Student: How does a binder grip a surface where small and greasy helix residues lie beside charged ones, whose polar groups need partners when water is displaced? The target is a winged helix-turn-helix domain-containing protein from Pseudoalteromonas sp.

Target: MMINQRQRILAFLETAPSGLTSHEAEKKLACARLAARVSELRGLGHPIQDKWIYMRNRYGQKVKIKRYFINKADLT

Starting nanobody: QVQLVESGGGLVQVGGSLRLSCVVSGSVDDFSFIGWYRQAPGKRREMVADILLVITIKYAGSVKGRFTISRDNAKKTSYLQMNNVKPEDTGVYYCRLRYRGEYWGQGTQVTVSS

Backbone model:
């Protein structure tokens, strides 16, 4: 099960240079614990980066969420 | 313990085809960093084909269009299909896996003859 989630995350990050949030991972990839899967993938040598982005929640409040991505220039 | 074993090498005629296999043994669940390298006598080991992610593949310019790397994760096996071989393809072919470290096979000899 977790191996399938790792592969789905890698495939998504490969084709989506803007990256992936936990909400997107849950909804699109059936991955409830993106940060844990990213930690595992980083331990395997995948150069997954992150940055904070700002979004508005359903109440119009500005919230800070983490977005994960791979810059293909970092692949060797 | 991770081990890589290449097979399928041998003598092949110019213009011919050969398929190499690399079987990975041990507790491995990520084959994203598997690739093929070669070394001719007196030369440095060079990349032939590398899988860099799920579908992102890099080939040496000298083999592009002639060689194809693939993998079967269920069989823990990578393949290198070598078509239209040339004399300069002669050498020892090694598979490499990066998985909590770097692992190499013992190599398999490919000899291209006329």
């Amino acid at each position: 099960m977790m191996i399938n989630q790792r592969q789905r995350i890698l495939a998504f990050l490969e084709t989506a240079p803007s990256g992936l949030t936990s909400h997107e991972a849950e909804k699109k990839l059936a991955c409830a614990r993106l940060a844990a899967r990213v930690s595992e993938l980083r331990g395997l040598g995948h150069p997954i980066q992150d940055k904070w982005i700002y979004m508005r929640n359903r109440y119009g409040q500005k919230v800070k969420i983490k977005r994960y991505f791979i810059n293909k220039a970092d692949l060797t | 313990q991770v081990q890589l074993v290449e097979s399928g090498g041998g003598l092949v005629q110019v213009g011919g085809s050969l398929r190499l296999s690399c079987v990975v043994s041990g507790s491995v669940d990520d084959f994203s960093f598997i690739g093929w390298y070669r070394q001719a006598p007196g030369k440095r080991r060079e990349m032939v084909a590398d899988i860099l992610l799920v579908i992102t593949i890099k080939y040496a310019g000298s083999v592009k269009g002639r060689f194809t790397i693939s993998r079967d994760n269920a069989k823990k096996t990578s393949y290198l299909q070598m078509n239209n071989v040339k004399p300069e393809d002669t050498g020892v072919y090694y598979c490499r896996l990066r998985y909590r470290g770097e692992y190499w096979g013992q190599g398999t000899q490919v000899t291209v003859s006329s």

Tutor: Every structure and binding effect here is computed, not measured. Numbering is sequential along each chain. Initially, the binder's CDR2 loop lies against target Leu10, Ala11, Glu14 and Leu75, CDR1 forms a salt bridge with target Arg6, and CDR3 meets target Leu44.

Student: Do valine in place of Phe31, isoleucine in place of Val54 and tyrosine in place of Arg100 make a better or worse binder?

Tutor: A better one, as predicted, and this mutant becomes the running best. Ile54 keeps valine's contacts with target Leu10, Ala11 and Glu14 and adds Gln7. Tyr100 trades arginine's contact with target Leu44 for a backbone-to-backbone hydrogen bond with Gly43. Neither residue at 31 steadily touches the target. Among other shifts, binder Asp30 swaps its hydrogen bond to target His46 for a salt bridge with Arg6, while the backbone of binder Leu52 bonds to His46. No replacement can take sole credit.

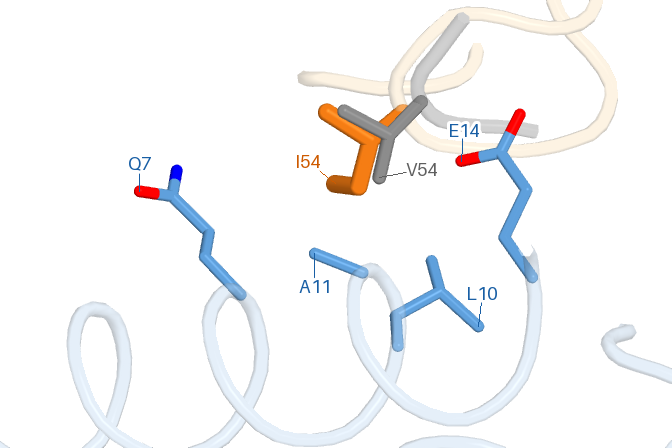
Isoleucine (orange) in place of Val54 (gray), with target Gln7, Leu10, Ala11 and Glu14 (blue). Here and below, any dashes link polar atoms that lie close in one sampled model; the discussion ignores those that don't recur across predictions.

Student: Can I order proline in place of Ser32, leucine in place of Ile55 and phenylalanine in place of Tyr100 without losing binding?

Tutor: No, predicted binding drops sharply. Ser32 grazes target Gln7, while Ile55 and Tyr100 make backbone hydrogen bonds to target Glu14 and Gly43. The mutant cannot be placed reliably. Proline may distort CDR1, but its effect is not isolated.

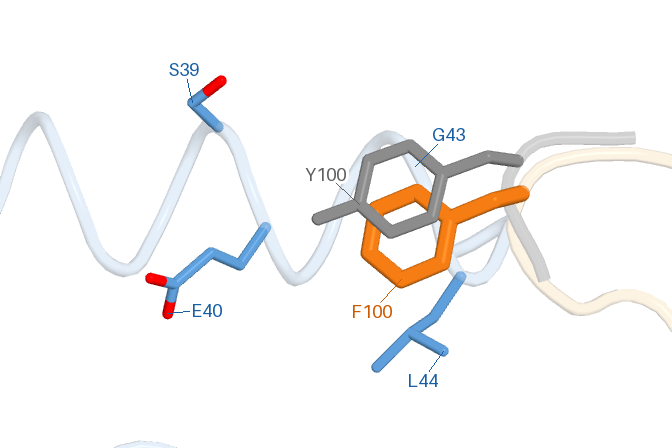
Phenylalanine in place of Tyr100, with target Glu40, Gly43 and Leu44.

Student: Should arginine in place of Leu53, valine in place of Ile54 and phenylalanine in place of Tyr100 go into affinity maturation?

Tutor: No; they seem to undermine modelled binding. The old contacts persist, Arg53 adds a hydrogen bond to the backbone of target Asp74, and Phe100 reaches target Glu40. The contacts do not explain the decline.

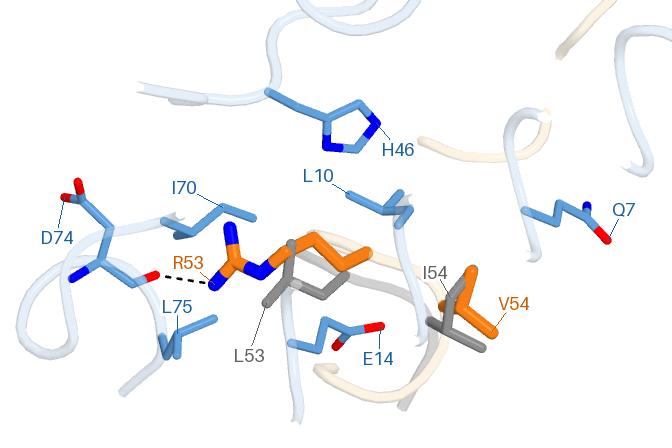
Arginine in place of Leu53 and valine in place of Ile54, with target Leu10, Glu14, Asp74 and Leu75.

Student: How does asparagine in place of Tyr99 affect the bound state?

Tutor: It is predicted to be greatly destabilised. Tyr99 rests against target Leu44, whereas the mutant has no dependable docking. A short polar amide probably covers leucine poorly.

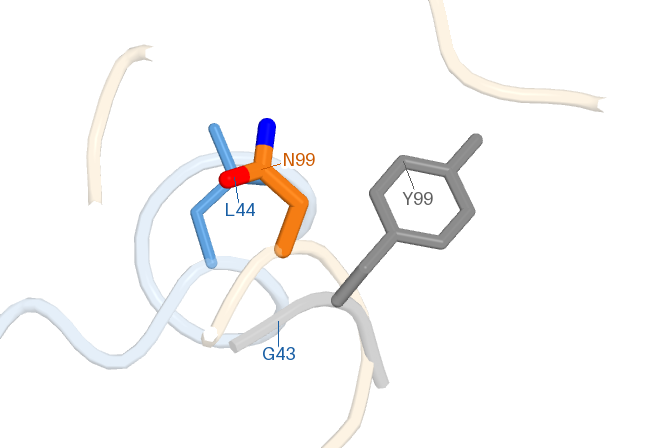
Asparagine in place of Tyr99, overlaid on the earlier pose, with target Gly43 and Leu44.

Student: What would you anticipate from proline in place of Asp29, tyrosine in place of Leu52 and methionine in place of Leu53?

Tutor: A steep predicted decline, with no credible complex. Proline cannot reproduce Asp29's salt bridge to target Arg6. The other replacements might disturb Leu52's bond to target His46 or Leu53's fit against target Leu10, Glu14 and Leu75.

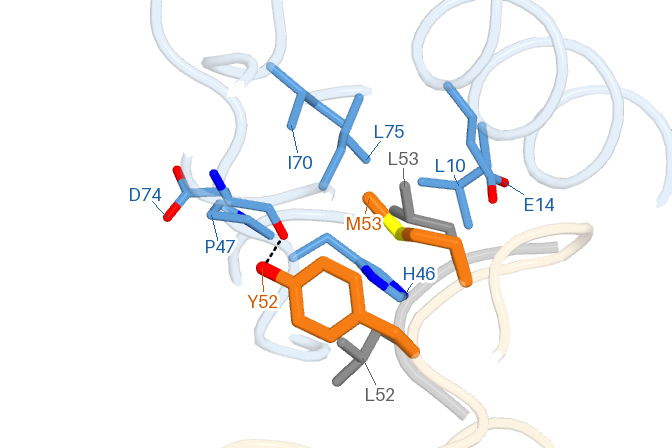
Tyrosine in place of Leu52 and methionine in place of Leu53, with target Leu10, His46 and Leu75.

Student: Is the binder better or worse with serine in place of Thr56?

Tutor: Far worse, by prediction. Thr56 hydrogen-bonds to target Glu14 through both backbone and side chain. Serine retains a hydroxyl, yet the mutant's placement is uncertain. Perhaps threonine's methyl group helps orient that hydroxyl.

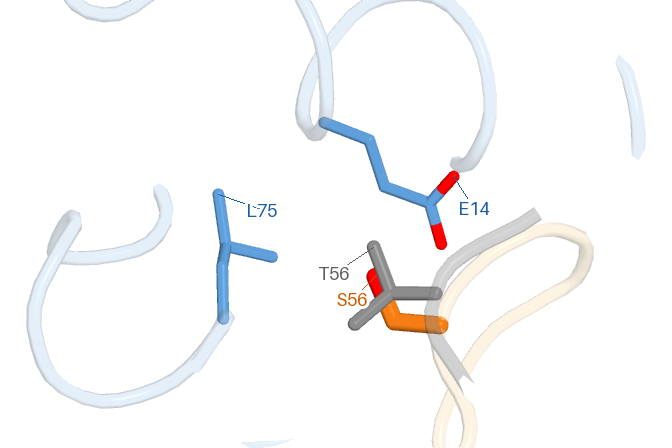
Serine in place of Thr56, with target Glu14 and Leu75.

Student: Can I safely order asparagine in place of Leu52?

Tutor: No, binding is expected to fall heavily, and no clear arrangement emerges. Leu52 bonds to target His46 through its backbone, which asparagine could also do, so the side chain may matter for loop shape.

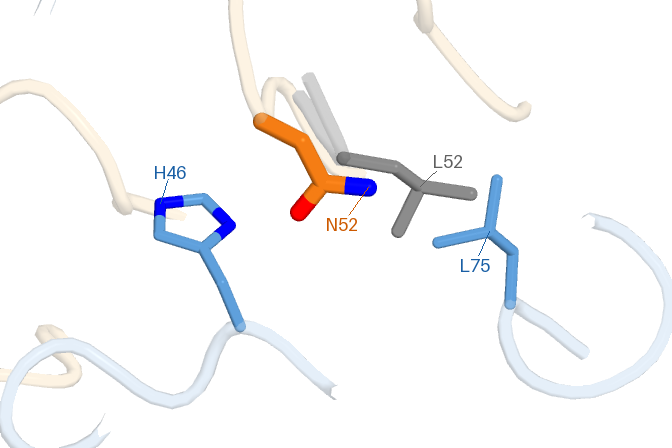
Asparagine in place of Leu52, overlaid on the earlier pose, with target His46 and Leu75.

Student: Does threonine in place of Ile54 belong in the maturation round?

Tutor: No; it severely weakens predicted binding and leaves the docking unresolved. Ile54 covers target Gln7, Leu10 and Ala11. Threonine is similarly branched, but its hydroxyl probably suits this largely nonpolar patch poorly.

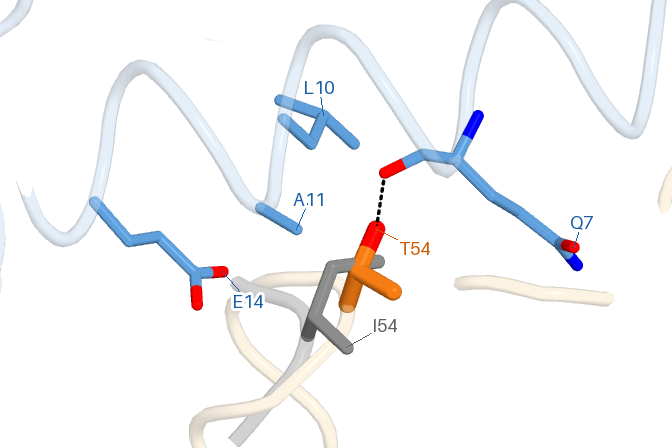
Threonine in place of Ile54, with target Gln7, Leu10 and Ala11.

Student: What happens to the bound state with tyrosine in place of Asp29, arginine in place of Leu52 and phenylalanine in place of Lys58?

Tutor: The modelled state is strongly destabilised, with no trustworthy new contacts. Lys58 only brushes target Thr76, so losing the charge that pairs with target Arg6, or unsettling the backbone beside target His46, seems the likelier cause.

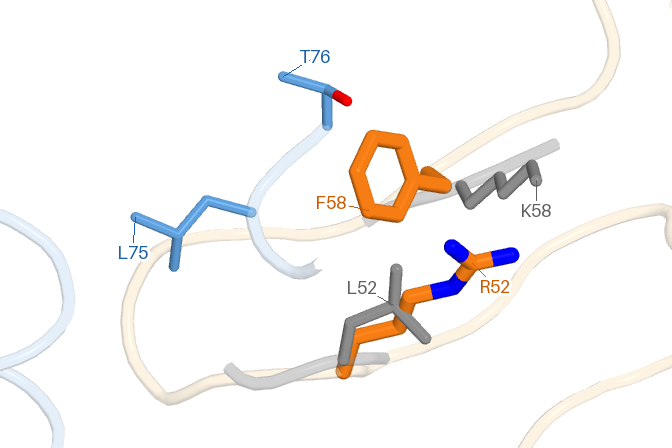
Arginine in place of Leu52 and phenylalanine in place of Lys58, with target Leu75 and Thr76.

Student: What do you expect from isoleucine in place of Leu52, glycine in place of Leu53 and leucine in place of Ile55?

Tutor: A decline in computed binding. Ile52 and Leu55 keep their backbone bonds, Ile52 gains target Leu75, and binder Lys58 settles against target Thr76. But Gly53 only skims target Leu10, Glu14 and His46 and loses Leu75. Removing that side chain plausibly outweighs the gains.

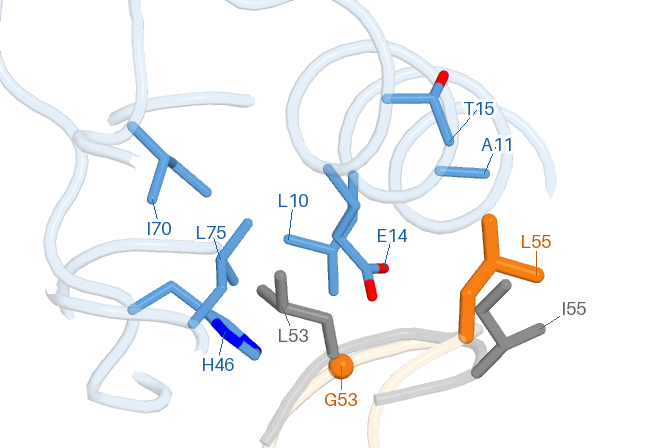
Glycine in place of Leu53 and leucine in place of Ile55, with target Leu10, Glu14 and Leu75.

Student: Is isoleucine in place of Leu52, alone, better or worse?

Tutor: Far worse in the prediction, with no reliable binding geometry. Yet Ile52 keeps the bond to target His46 in the previous mutant. The contacts leave this unexplained; its effect may depend on its neighbours.

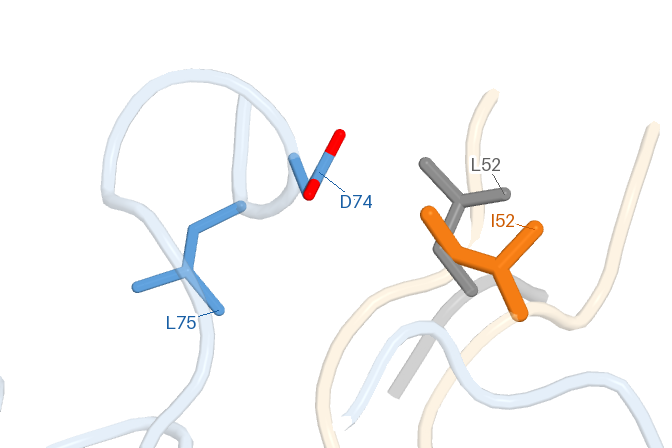
Isoleucine in place of Leu52, with target Asp74 and Leu75.

Student: Can I order phenylalanine in place of Ile55 without worrying about binding?

Tutor: Yes, predicted binding improves greatly, making this mutant the running best. Ile55 touches only target Glu14; Phe55 keeps that contact and its backbone bond while spreading over target Ala11 and Thr15. The broad ring probably buries more helix surface. Elsewhere, binder Arg98 gains contact with target Gly45, and binder Asp30 loses its salt bridge to Arg6.

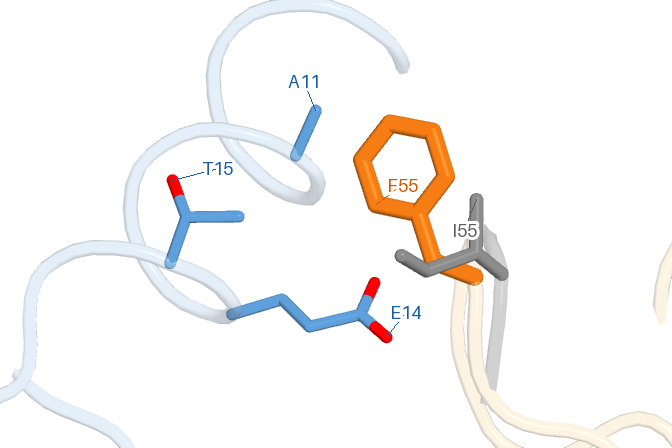
Phenylalanine in place of Ile55, with target Ala11, Glu14 and Thr15.

Student: Should aspartate in place of Ile54 go into maturation?

Tutor: No; it badly undermines computed binding, leaving no convincing complex. Where isoleucine covers target Leu10 and Ala11, a carboxylate would probably be costly to bury and could repel target Glu14.

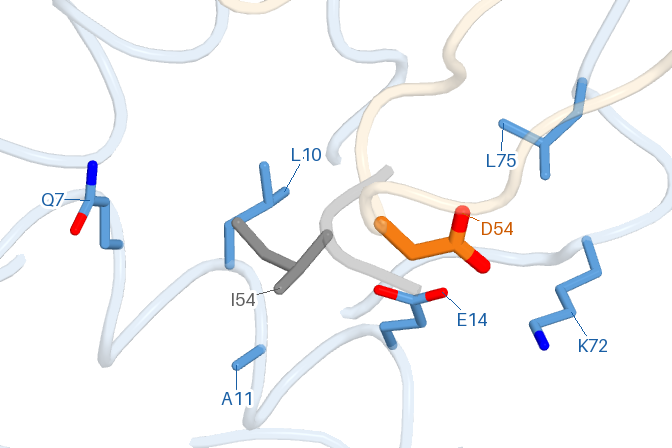
Aspartate in place of Ile54, overlaid on the earlier pose, with target Leu10, Ala11 and Glu14.

Student: How would you characterise the bound state with leucine in place of Tyr99?

Tutor: Markedly destabilised, the prediction says, and too uncertain to show whether contact with target Leu44 survives. Since asparagine also fares badly, tyrosine's ring or reach may matter more than greasiness alone.

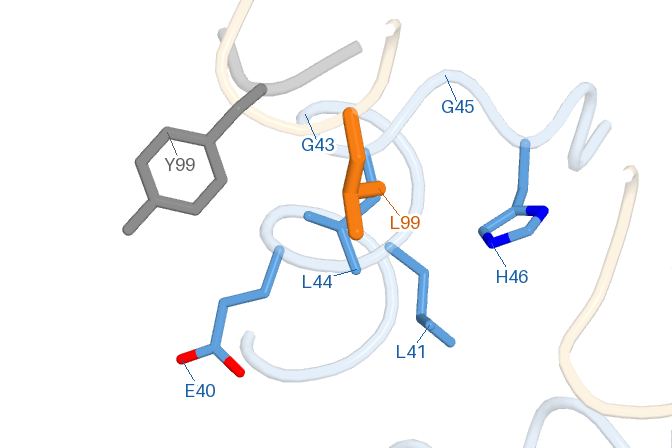
Leucine in place of Tyr99, overlaid on the earlier pose, with target Gly43, Leu44 and Gly45.

Student: What would you anticipate from methionine in place of Asp30, tryptophan in place of Ile54 and arginine in place of Thr56?

Tutor: A large predicted decline, without a settled orientation. Asp30 normally meets target Ile3 and Leu44, Ile54 fits against the helix, and Thr56 offers target Glu14 a hydroxyl. Disturbing any of these could be responsible.

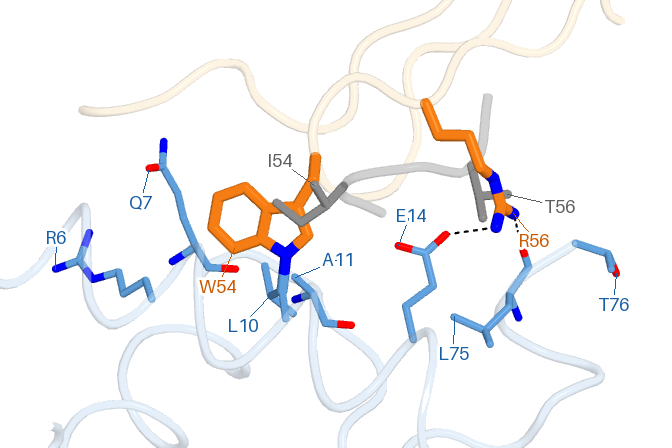
Tryptophan in place of Ile54 and arginine in place of Thr56, with target Leu10, Ala11 and Glu14.

Student: Does phenylalanine in place of Ile54 make a better or worse binder?

Tutor: A much worse one, as modelled. Isoleucine's fit against target Gln7, Leu10 and Ala11 gives way to an ill-defined complex. The ring is probably too bulky here.

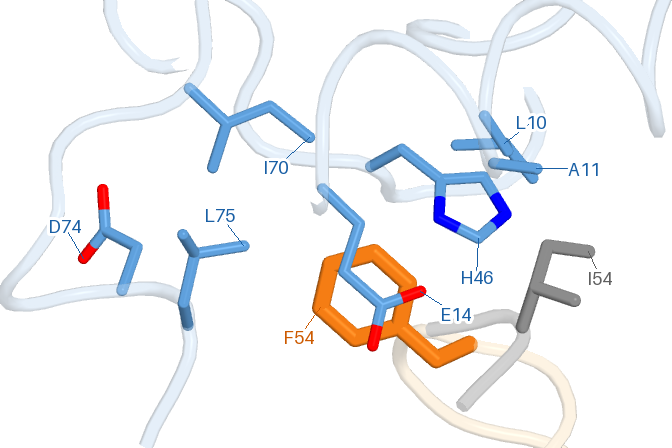
Phenylalanine in place of Ile54, with target Leu10, Ala11 and Glu14.

Student: Which design is best overall?

Tutor: The one carrying Val31, Ile54, Phe55 and Tyr100. It is predicted to be far better than the start, with moderate confidence in its interface.

Final sequence: QVQLVESGGGLVQVGGSLRLSCVVSGSVDDVSFIGWYRQAPGKRREMVADILLIFTIKYAGSVKGRFTISRDNAKKTSYLQMNNVKPEDTGVYYCRLRYYGEYWGQGTQVTVSS

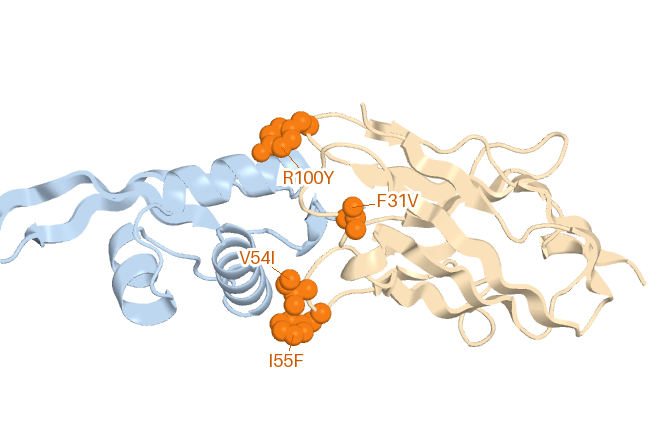
The final complex, with the target pale blue, the binder pale orange and side chains differing from the start as orange spheres.

Student: What does this target want from a binder?

Tutor: The predictions favor a CDR2 that covers the helix around target Leu10 and Ala11 with nonpolar side chains while hydrogen-bonding to Glu14. That means leucine at 53, a medium branched hydrophobe such as isoleucine at 54, an aromatic ring at 55 and threonine at 56. Around these, they favor keeping binder Leu52 with its backbone bond to target His46, and Tyr99 against target Leu44. Binder Asp29 pairing with target Arg6 and Tyr100 bonding to target Gly43 also look useful, though neither is changed alone. They disfavor polar or bulky residues at 54, shrinking 56 or 99, and assuming that a similar side chain will serve at 52.